User: The target is the ribonuclease P protein component from Candidatus Hydrogenedentes.

Target sequence: MTETLRRAVPSPLGFPRSARITRPSDFKRVFEQGRKTVGGNFICYAARGEEGEGSRLGFAVSRKTGNAVARNRTKRRLREYFRLHRAQFLPDTLVVVVARPGCSALSAAECAQELESLFRRGGLLRG

Starting nanobody, numbered sequentially: QVQLVETGGGLVQAGGSLRLSCATSGFTFKNYGMGWYRQAPGKERELVASINIFGDTKYADSVKGRFTISRDNAKNTISLEMNSLKPDDTAVYYCNILGKDPKSPANWGQGTQVTVSS

Folding the sequences together gives this model.
């Protein structure tokens, strides 16, 4: 388990559509031009976004990570992580998390811990 | 195998300047944030300056305005320019990737000693 004093950061809109990467061109830019940080069960691609747009977050969960039920659970865990933590990301940053095979074996707490470690190694989080 | 080699420390008078350098190898440098940490006698290692994968910098309050971190992705190095040095800056200085547990004993270089006399 990670920190005992993890602070829930208020996000009045949770994880709105404006905070998501949805356009194929944005995914393409992040995958082609972004920096890649590899973790045990996730890969982070990050690129600088347009000034003033705020942080935008997306994910890719392929069939390699499990059946449809497992993939949907992984997607829900990633959305929940982003909902709780998106205010902690540096502004104007595009982040795409790619799930690796084996990620469905993680507990929710282990998933959150691996994601936080991955983002800190890129210096993508405030404080 | 990750290697981190810190150089540039020394003895300086208060108000003086030093420039530290960190040579790295064994990982894809441009894809990681980097930081300078320091450990004074009897204290825990602390992050004092960081530079992320985009070049954005952050500083501990105790060094803001006096220290400048920079990175050279072509040479796989980071640097720390330290100005207006104070005796409280006396410490062994280390570089490492961001997100490293400062209390972990593994995967640190030897560090470089900075001693600031009054």

Model: Every structure and outcome here is a computed prediction, and none has been confirmed by experiment.

User: The first round changes the binder's tyrosine 32 to alanine in CDR1 and phenylalanine 54 to leucine in CDR2. What happens?

Model: Tyr32 rests against target Thr37 and Arg121, while Phe54 covers target Ala46, Ala47, Arg48, Thr93 and Leu124. With both swaps, predicted affinity is higher, and this becomes the baseline. Leu54 trades target Thr93 and Leu124 for Arg35 and keeps a backbone hydrogen bond to Arg48. Ala32 only grazes target Arg121, and binder Lys30, Asn31 and Leu98 also lose contacts. The smaller side chains may fit more easily, but neither swap can take the credit alone.

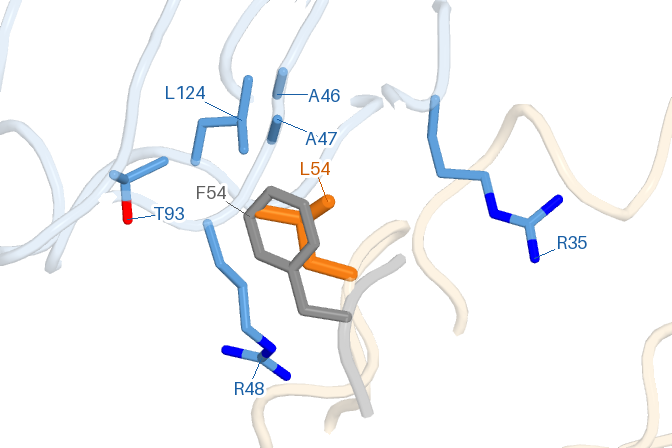
Phenylalanine 54 to leucine, with the old side chain gray, the new one orange and target residues, including Arg35, Ala46 and Arg48, blue. Here and below, any dashes link polar atoms that lie close in one sampled model; the text goes by what most predictions agree on, which may be fewer bonds.

User: What about asparagine 31 to threonine with lysine 58 to tyrosine?

Model: In CDR1, Asn31 lies against target Lys36, and its backbone hydrogen-bonds to Thr37. In CDR2, Lys58 bonds to the backbone of target Arg126. Computed binding goes down sharply. The binder sits differently, with Thr31 making no lasting contact and Tyr58 meeting target Arg120 and Arg121. Either swap could be behind the shift.

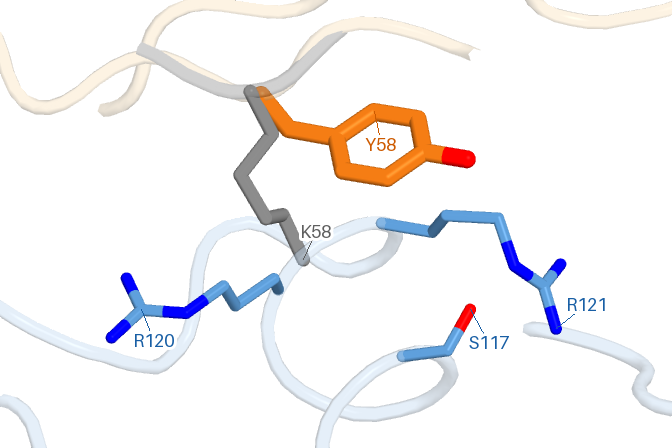
Lysine 58 to tyrosine near target Ser117, Arg120 and Arg121, with the old binder laid onto the new pose.

User: How does asparagine 52 to glutamine fare?

Model: Asn52, in CDR2, touches target Gly123 and hydrogen-bonds to its backbone. The swap brings a large predicted loss. No reliable pose emerges, but the extra methylene may carry the amide past its backbone partner.

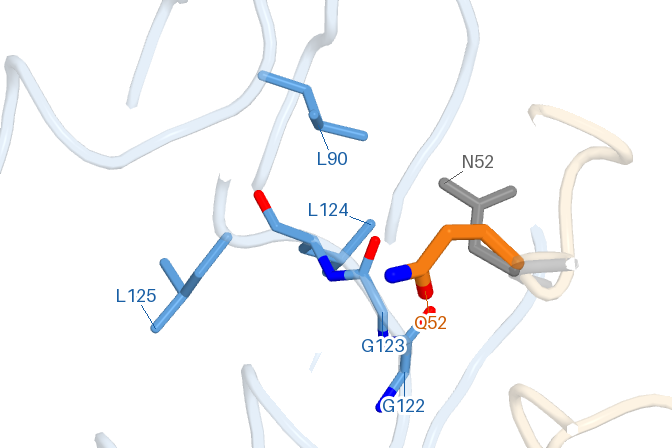
Asparagine 52 to glutamine, overlaid on the baseline pose beside target Gly122, Gly123 and Leu124.

User: And asparagine 31 to phenylalanine with leucine 54 to tyrosine?

Model: Asn31 meets target Lys36 and Thr37, and Leu54 sits on the target's strand residues Arg35, Ala46 and Ala47. This variant is predicted to bind far more weakly. Its placement is uncertain. The rings may crowd the strands, though their effects cannot be separated.

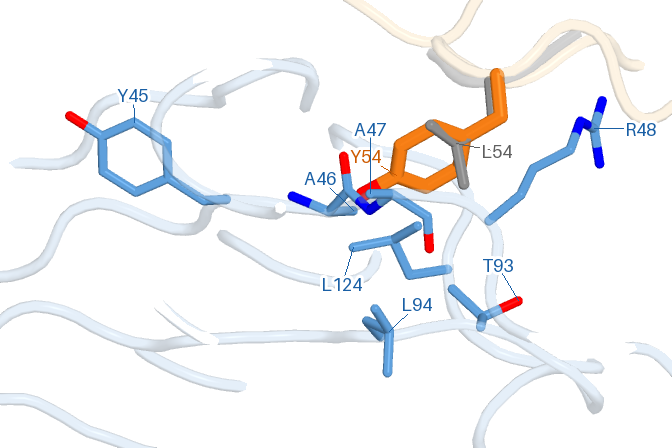
Leucine 54 to tyrosine, overlaid on the baseline pose near target Ala46, Arg48 and Thr93.

User: What comes of asparagine 52 to phenylalanine with tyrosine 59 to arginine?

Model: Asn52 bonds to target Gly123, whereas Tyr59, also in CDR2, has no consistent partner on the target. Predicted affinity is much lower. The complex is not confidently modelled. Phenylalanine cannot supply the amide's hydrogen bond, which may matter, but Arg59 could also contribute.

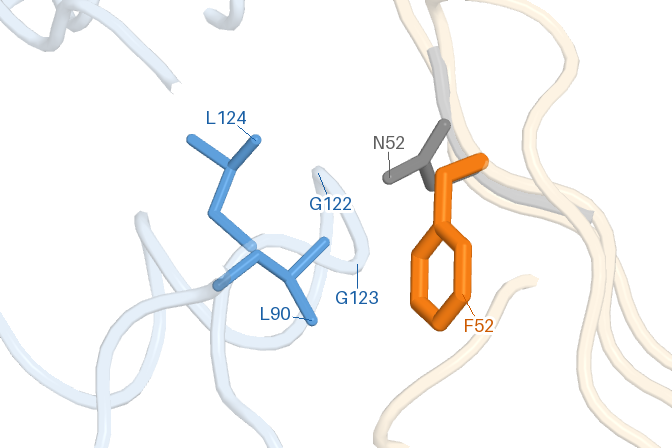
Asparagine 52 to phenylalanine, overlaid on the baseline pose near target Leu90 and Gly123.

User: What does glycine 33 to arginine do?

Model: Gly33, in CDR1, makes a backbone-to-backbone hydrogen bond with target Arg121. Computed binding falls steeply. There is no dependable pose, but backbones this close probably leave little room for a side chain.

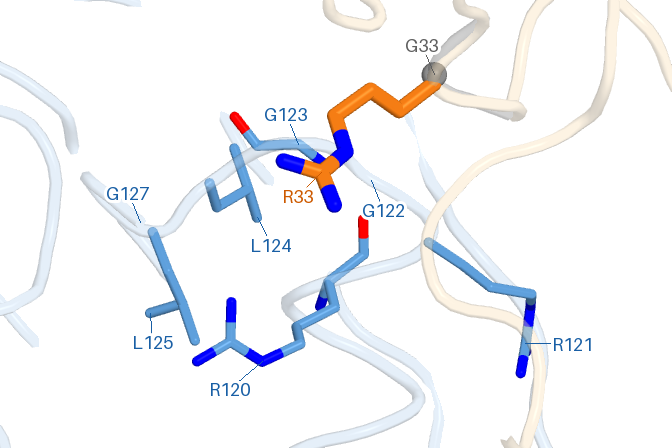
Glycine 33 to arginine, overlaid on the baseline pose near target Arg120, Arg121 and Gly122.

User: How about lysine 30 to glutamate?

Model: Lys30, in CDR1, holds its positive charge near target Arg35. The swap gives a predicted gain and joins the baseline. Glu30 only brushes that arginine, so the likely benefit is replacing repulsion with loose electrostatic attraction.

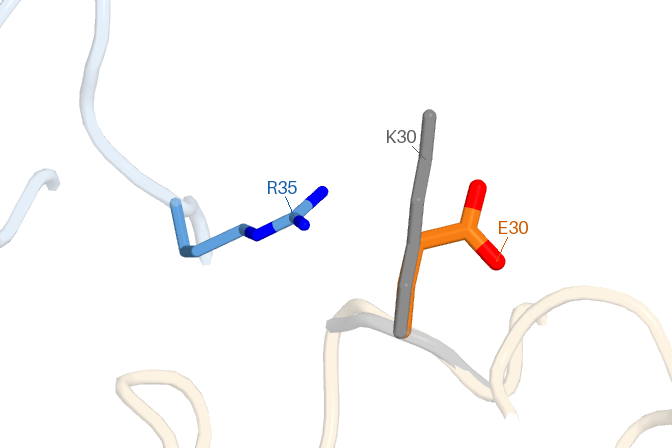
Lysine 30 to glutamate beside target Arg35.

User: What follows from leucine 54 to lysine with leucine 98 to tyrosine?

Model: Leu54 rests on target Arg35, Ala46 and Ala47, while Leu98, in CDR3, skims target Arg120, Arg121 and Gly123. The predicted loss is large. The binder finds no convincing placement. Lysine may be repelled by target Arg35 and Arg48, although the tyrosine's share is unknown.

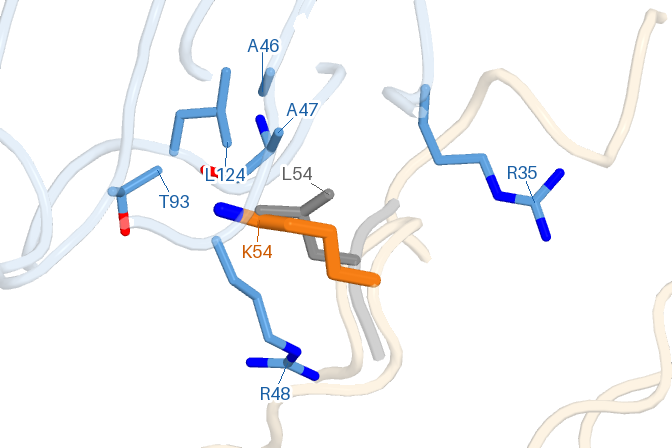
Leucine 54 to lysine, overlaid on the baseline pose near target Arg35 and Arg48.

User: And glutamate 30 to serine with leucine 54 to phenylalanine?

Model: Glu30 lightly touches target Arg35, and Leu54 sits on the strands with its backbone bonded to target Arg48. Predicted affinity is far lower. Ser30 still grazes target Arg35, while Phe54 reaches target Thr93 and Leu124 but loses Arg35 and the hydrogen bond. Both the missing negative charge and the ring's different fit may count.

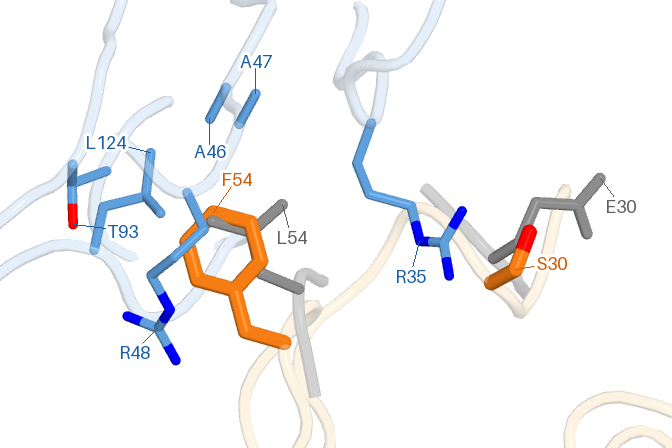
Leucine 54 to phenylalanine and glutamate 30 to serine, with target Arg35, Arg48, Thr93 and Leu124.

User: What about glutamate 30 to arginine?

Model: Glu30 sits at the fringe of target Arg35. With arginine there, computed binding drops a long way. The contact stays faint, which again points to charge: repulsion presumably returns.

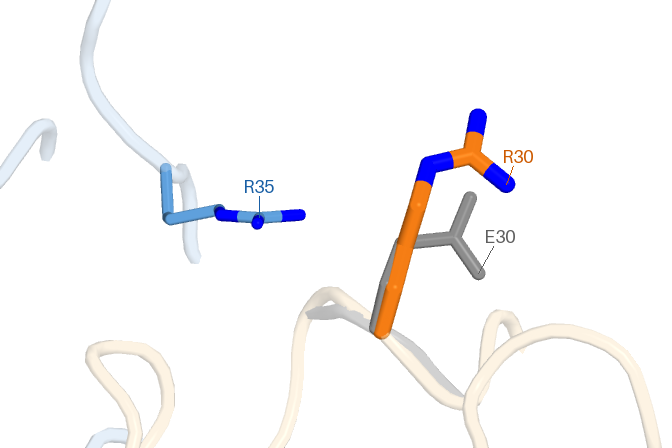
Glutamate 30 to arginine beside target Arg35.

User: This round changes glycine 99 to tyrosine. How does it compare?

Model: Gly99, in CDR3, hardly reaches target Arg120. The variant is predicted to bind much more weakly than the baseline. Tyr99 leans on that arginine and hydrogen-bonds to the backbone of target Gly127, so the contacts do not explain the loss. The loop may need glycine's flexibility.

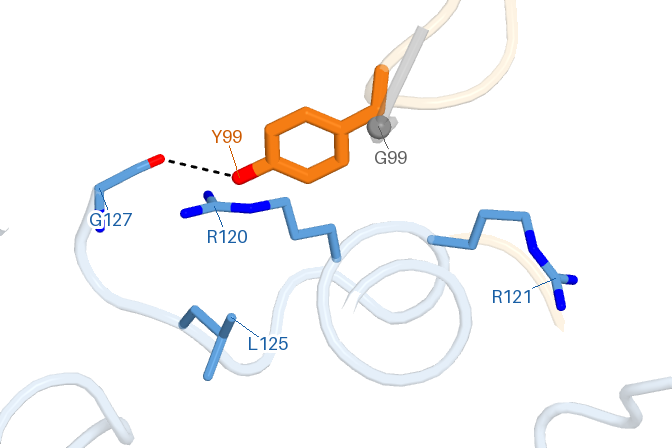
Glycine 99 to tyrosine, with target Arg120, Arg121 and Gly127.

User: What happens with leucine 54 to phenylalanine and serine 104 to valine?

Model: Leu54 contacts target Arg35, Ala46 and Ala47, and Ser104, in CDR3, has no stable contact. Together the swaps give a large predicted loss. Phe54 leaves target Arg35 and spreads onto Arg48, Thr93 and Leu124, keeping its backbone bond, while Val104 stays unengaged. These contacts offer no clear cause.

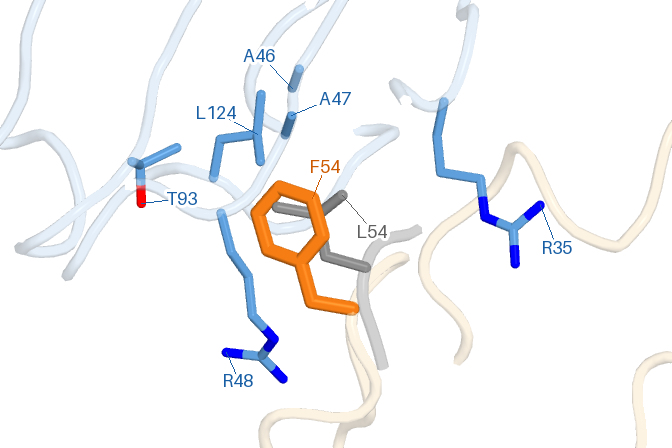
Leucine 54 to phenylalanine among target Arg35, Arg48, Thr93 and Leu124.

User: And glycine 33 to tryptophan with glycine 55 to threonine?

Model: Gly33 bonds to the backbone of target Arg121, and Gly55, in CDR2, just brushes target Arg48. Computed binding goes far down. No trustworthy pose results. Crowding at position 33 would fit the earlier arginine result, though Thr55 might also strain its loop.

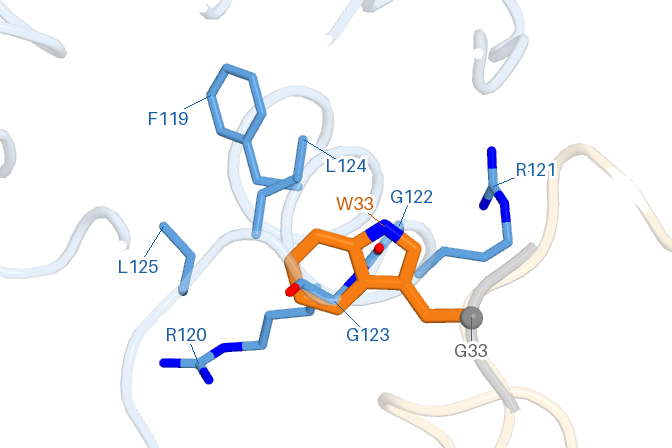
Glycine 33 to tryptophan, overlaid on the baseline pose near target Phe119, Arg121 and Gly123.

User: What about asparagine 31 to glutamine with lysine 58 to arginine?

Model: Asn31 touches target Lys36 and bonds through its backbone to Thr37, while Lys58 now only skims target Arg126 and Gly127. This design is predicted to bind more tightly, and both swaps enter the baseline. Gln31 keeps the same contacts, and Arg58 adds a faint touch on target Leu90. Each preserves its chemistry with longer reach, but the contacts show neither why the pair helps nor which swap matters.

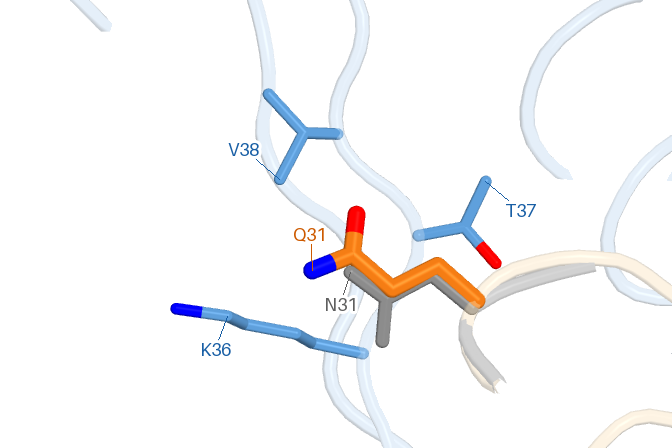
Asparagine 31 to glutamine beside target Lys36, Thr37 and Val38.

User: How does leucine 54 to phenylalanine do alone?

Model: Leu54 still lies on target Arg35, Ala46 and Ala47, its backbone bonded to Arg48. Predicted affinity is lower. Phe54 keeps all of this and adds packing against target Arg48, Thr93 and Leu124, and binder Ile53 also gains contact with that leucine. The wider contact does not account for the loss; perhaps this patch accommodates a compact aliphatic group more comfortably than a rigid ring.

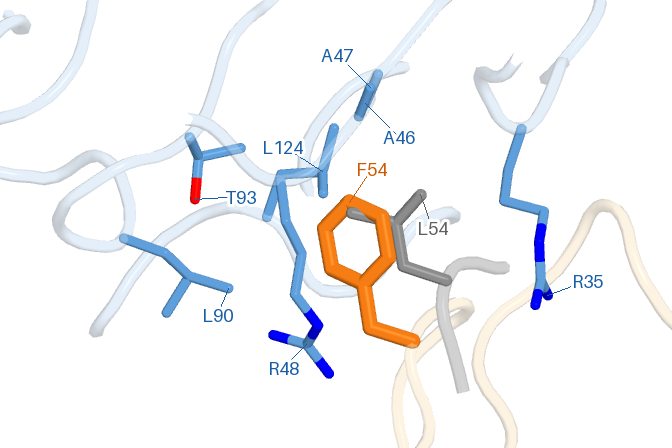
Leucine 54 to phenylalanine, with target Arg35, Ala46, Arg48, Thr93 and Leu124.

User: What about glycine 33 to methionine?

Model: Gly33 still pairs its backbone with that of target Arg121. The variant is predicted to bind far more weakly, and its position on the target is uncertain. Even flexible, uncharged methionine follows arginine and tryptophan, which suggests a shortage of space or a backbone shape that needs glycine.

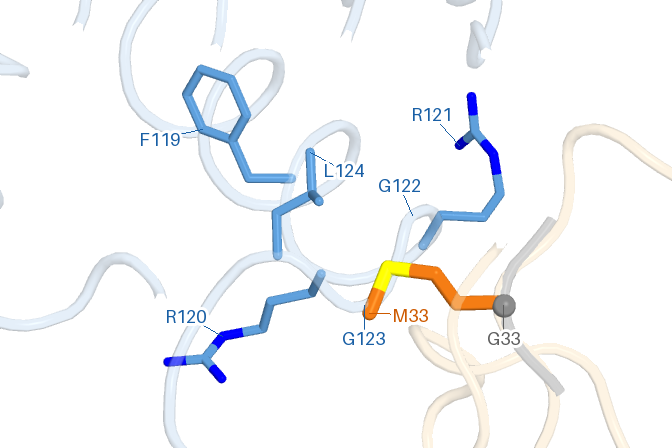
Glycine 33 to methionine, overlaid on the baseline pose near target Phe119, Arg121 and Gly122.

User: What does isoleucine 53 to tyrosine do?

Model: Ile53, in CDR2, nestles against target Arg35 and Gly122, bonding backbone to backbone with the latter. A large predicted loss follows. The pose is unresolved, but a bulky ring could push those backbones apart.

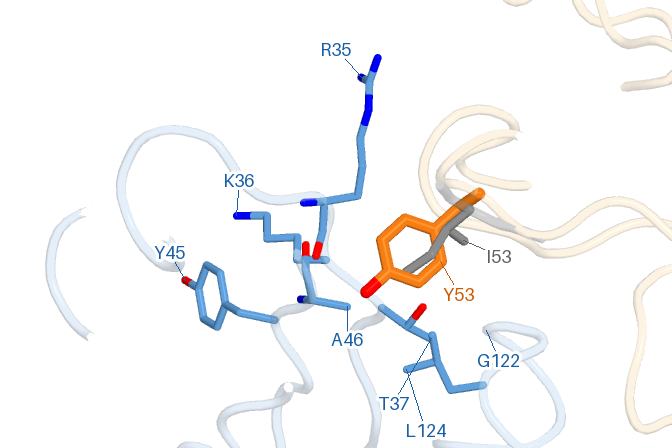
Isoleucine 53 to tyrosine, overlaid on the baseline pose near target Arg35, Gly122 and Leu124.

User: How does leucine 54 to aspartate with isoleucine 97 to alanine compare?

Model: Leu54 covers target Arg35, Ala46 and Ala47, and Ile97, in CDR3, presses against target Arg121. Computed binding goes down sharply, with no reliable pose. Despite the nearby arginines, aspartate may be a poor match for the nonpolar alanines, and the short Ala97 probably gives up packing. Either swap could be responsible.

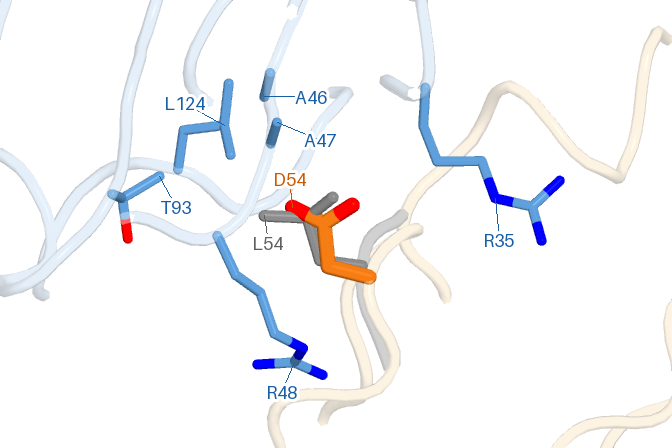
Leucine 54 to aspartate, overlaid on the baseline pose near target Arg35, Ala46, Ala47 and Arg48.

User: Which design is best overall?

Model: It is the baseline carrying lysine 30 to glutamate, asparagine 31 to glutamine, tyrosine 32 to alanine, phenylalanine 54 to leucine and lysine 58 to arginine. Its predicted affinity is far higher than the starting nanobody's, and its interface is confidently modelled.

Final sequence: QVQLVETGGGLVQAGGSLRLSCATSGFTFEQAGMGWYRQAPGKERELVASINILGDTRYADSVKGRFTISRDNAKNTISLEMNSLKPDDTAVYYCNILGKDPKSPANWGQGTQVTVSS

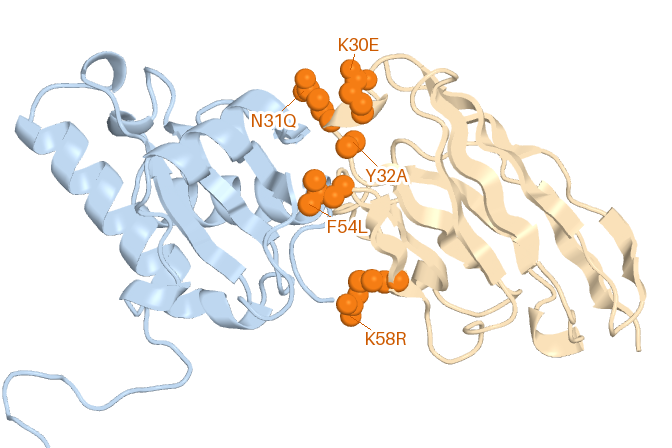
The whole final complex, with the target pale blue, the binder pale orange and the side chains that differ from the start as orange spheres.

User: What does this target want from a binder?

Model: The predictions favor close backbone contact. Binder Gly33, Ile53 and Asn52 hydrogen-bond to the backbone of target Arg121, Gly122 and Gly123 respectively, and every larger residue tried at those positions comes with a large predicted loss. That argues for glycine at 33, a short amide at 52 and an aliphatic side chain at 53. On the target's strands, leucine is preferred to phenylalanine at binder position 54, and variants with tyrosine or a charge there also fare poorly, though always alongside another swap. Binder Gln31 meets target Lys36 and Thr37, binder Asp56 forms a salt bridge with target Arg48, and binder Ile97 lies against target Arg121. None of these three is tested alone, but the modelled contacts support keeping an amide, an acid and a nonpolar side chain there.

At the edges, the predictions favor a negative charge at binder position 30, near target Arg35, and glycine over tyrosine at 99. Binder Ala32, Gln31 and Arg58 are supported only as parts of paired swaps. The things to avoid are positive charge near target Arg35, bulk where the backbones meet, and aromatic rings added simply for more contact, since at 54 and 99 they touch more of the target yet lower predicted affinity.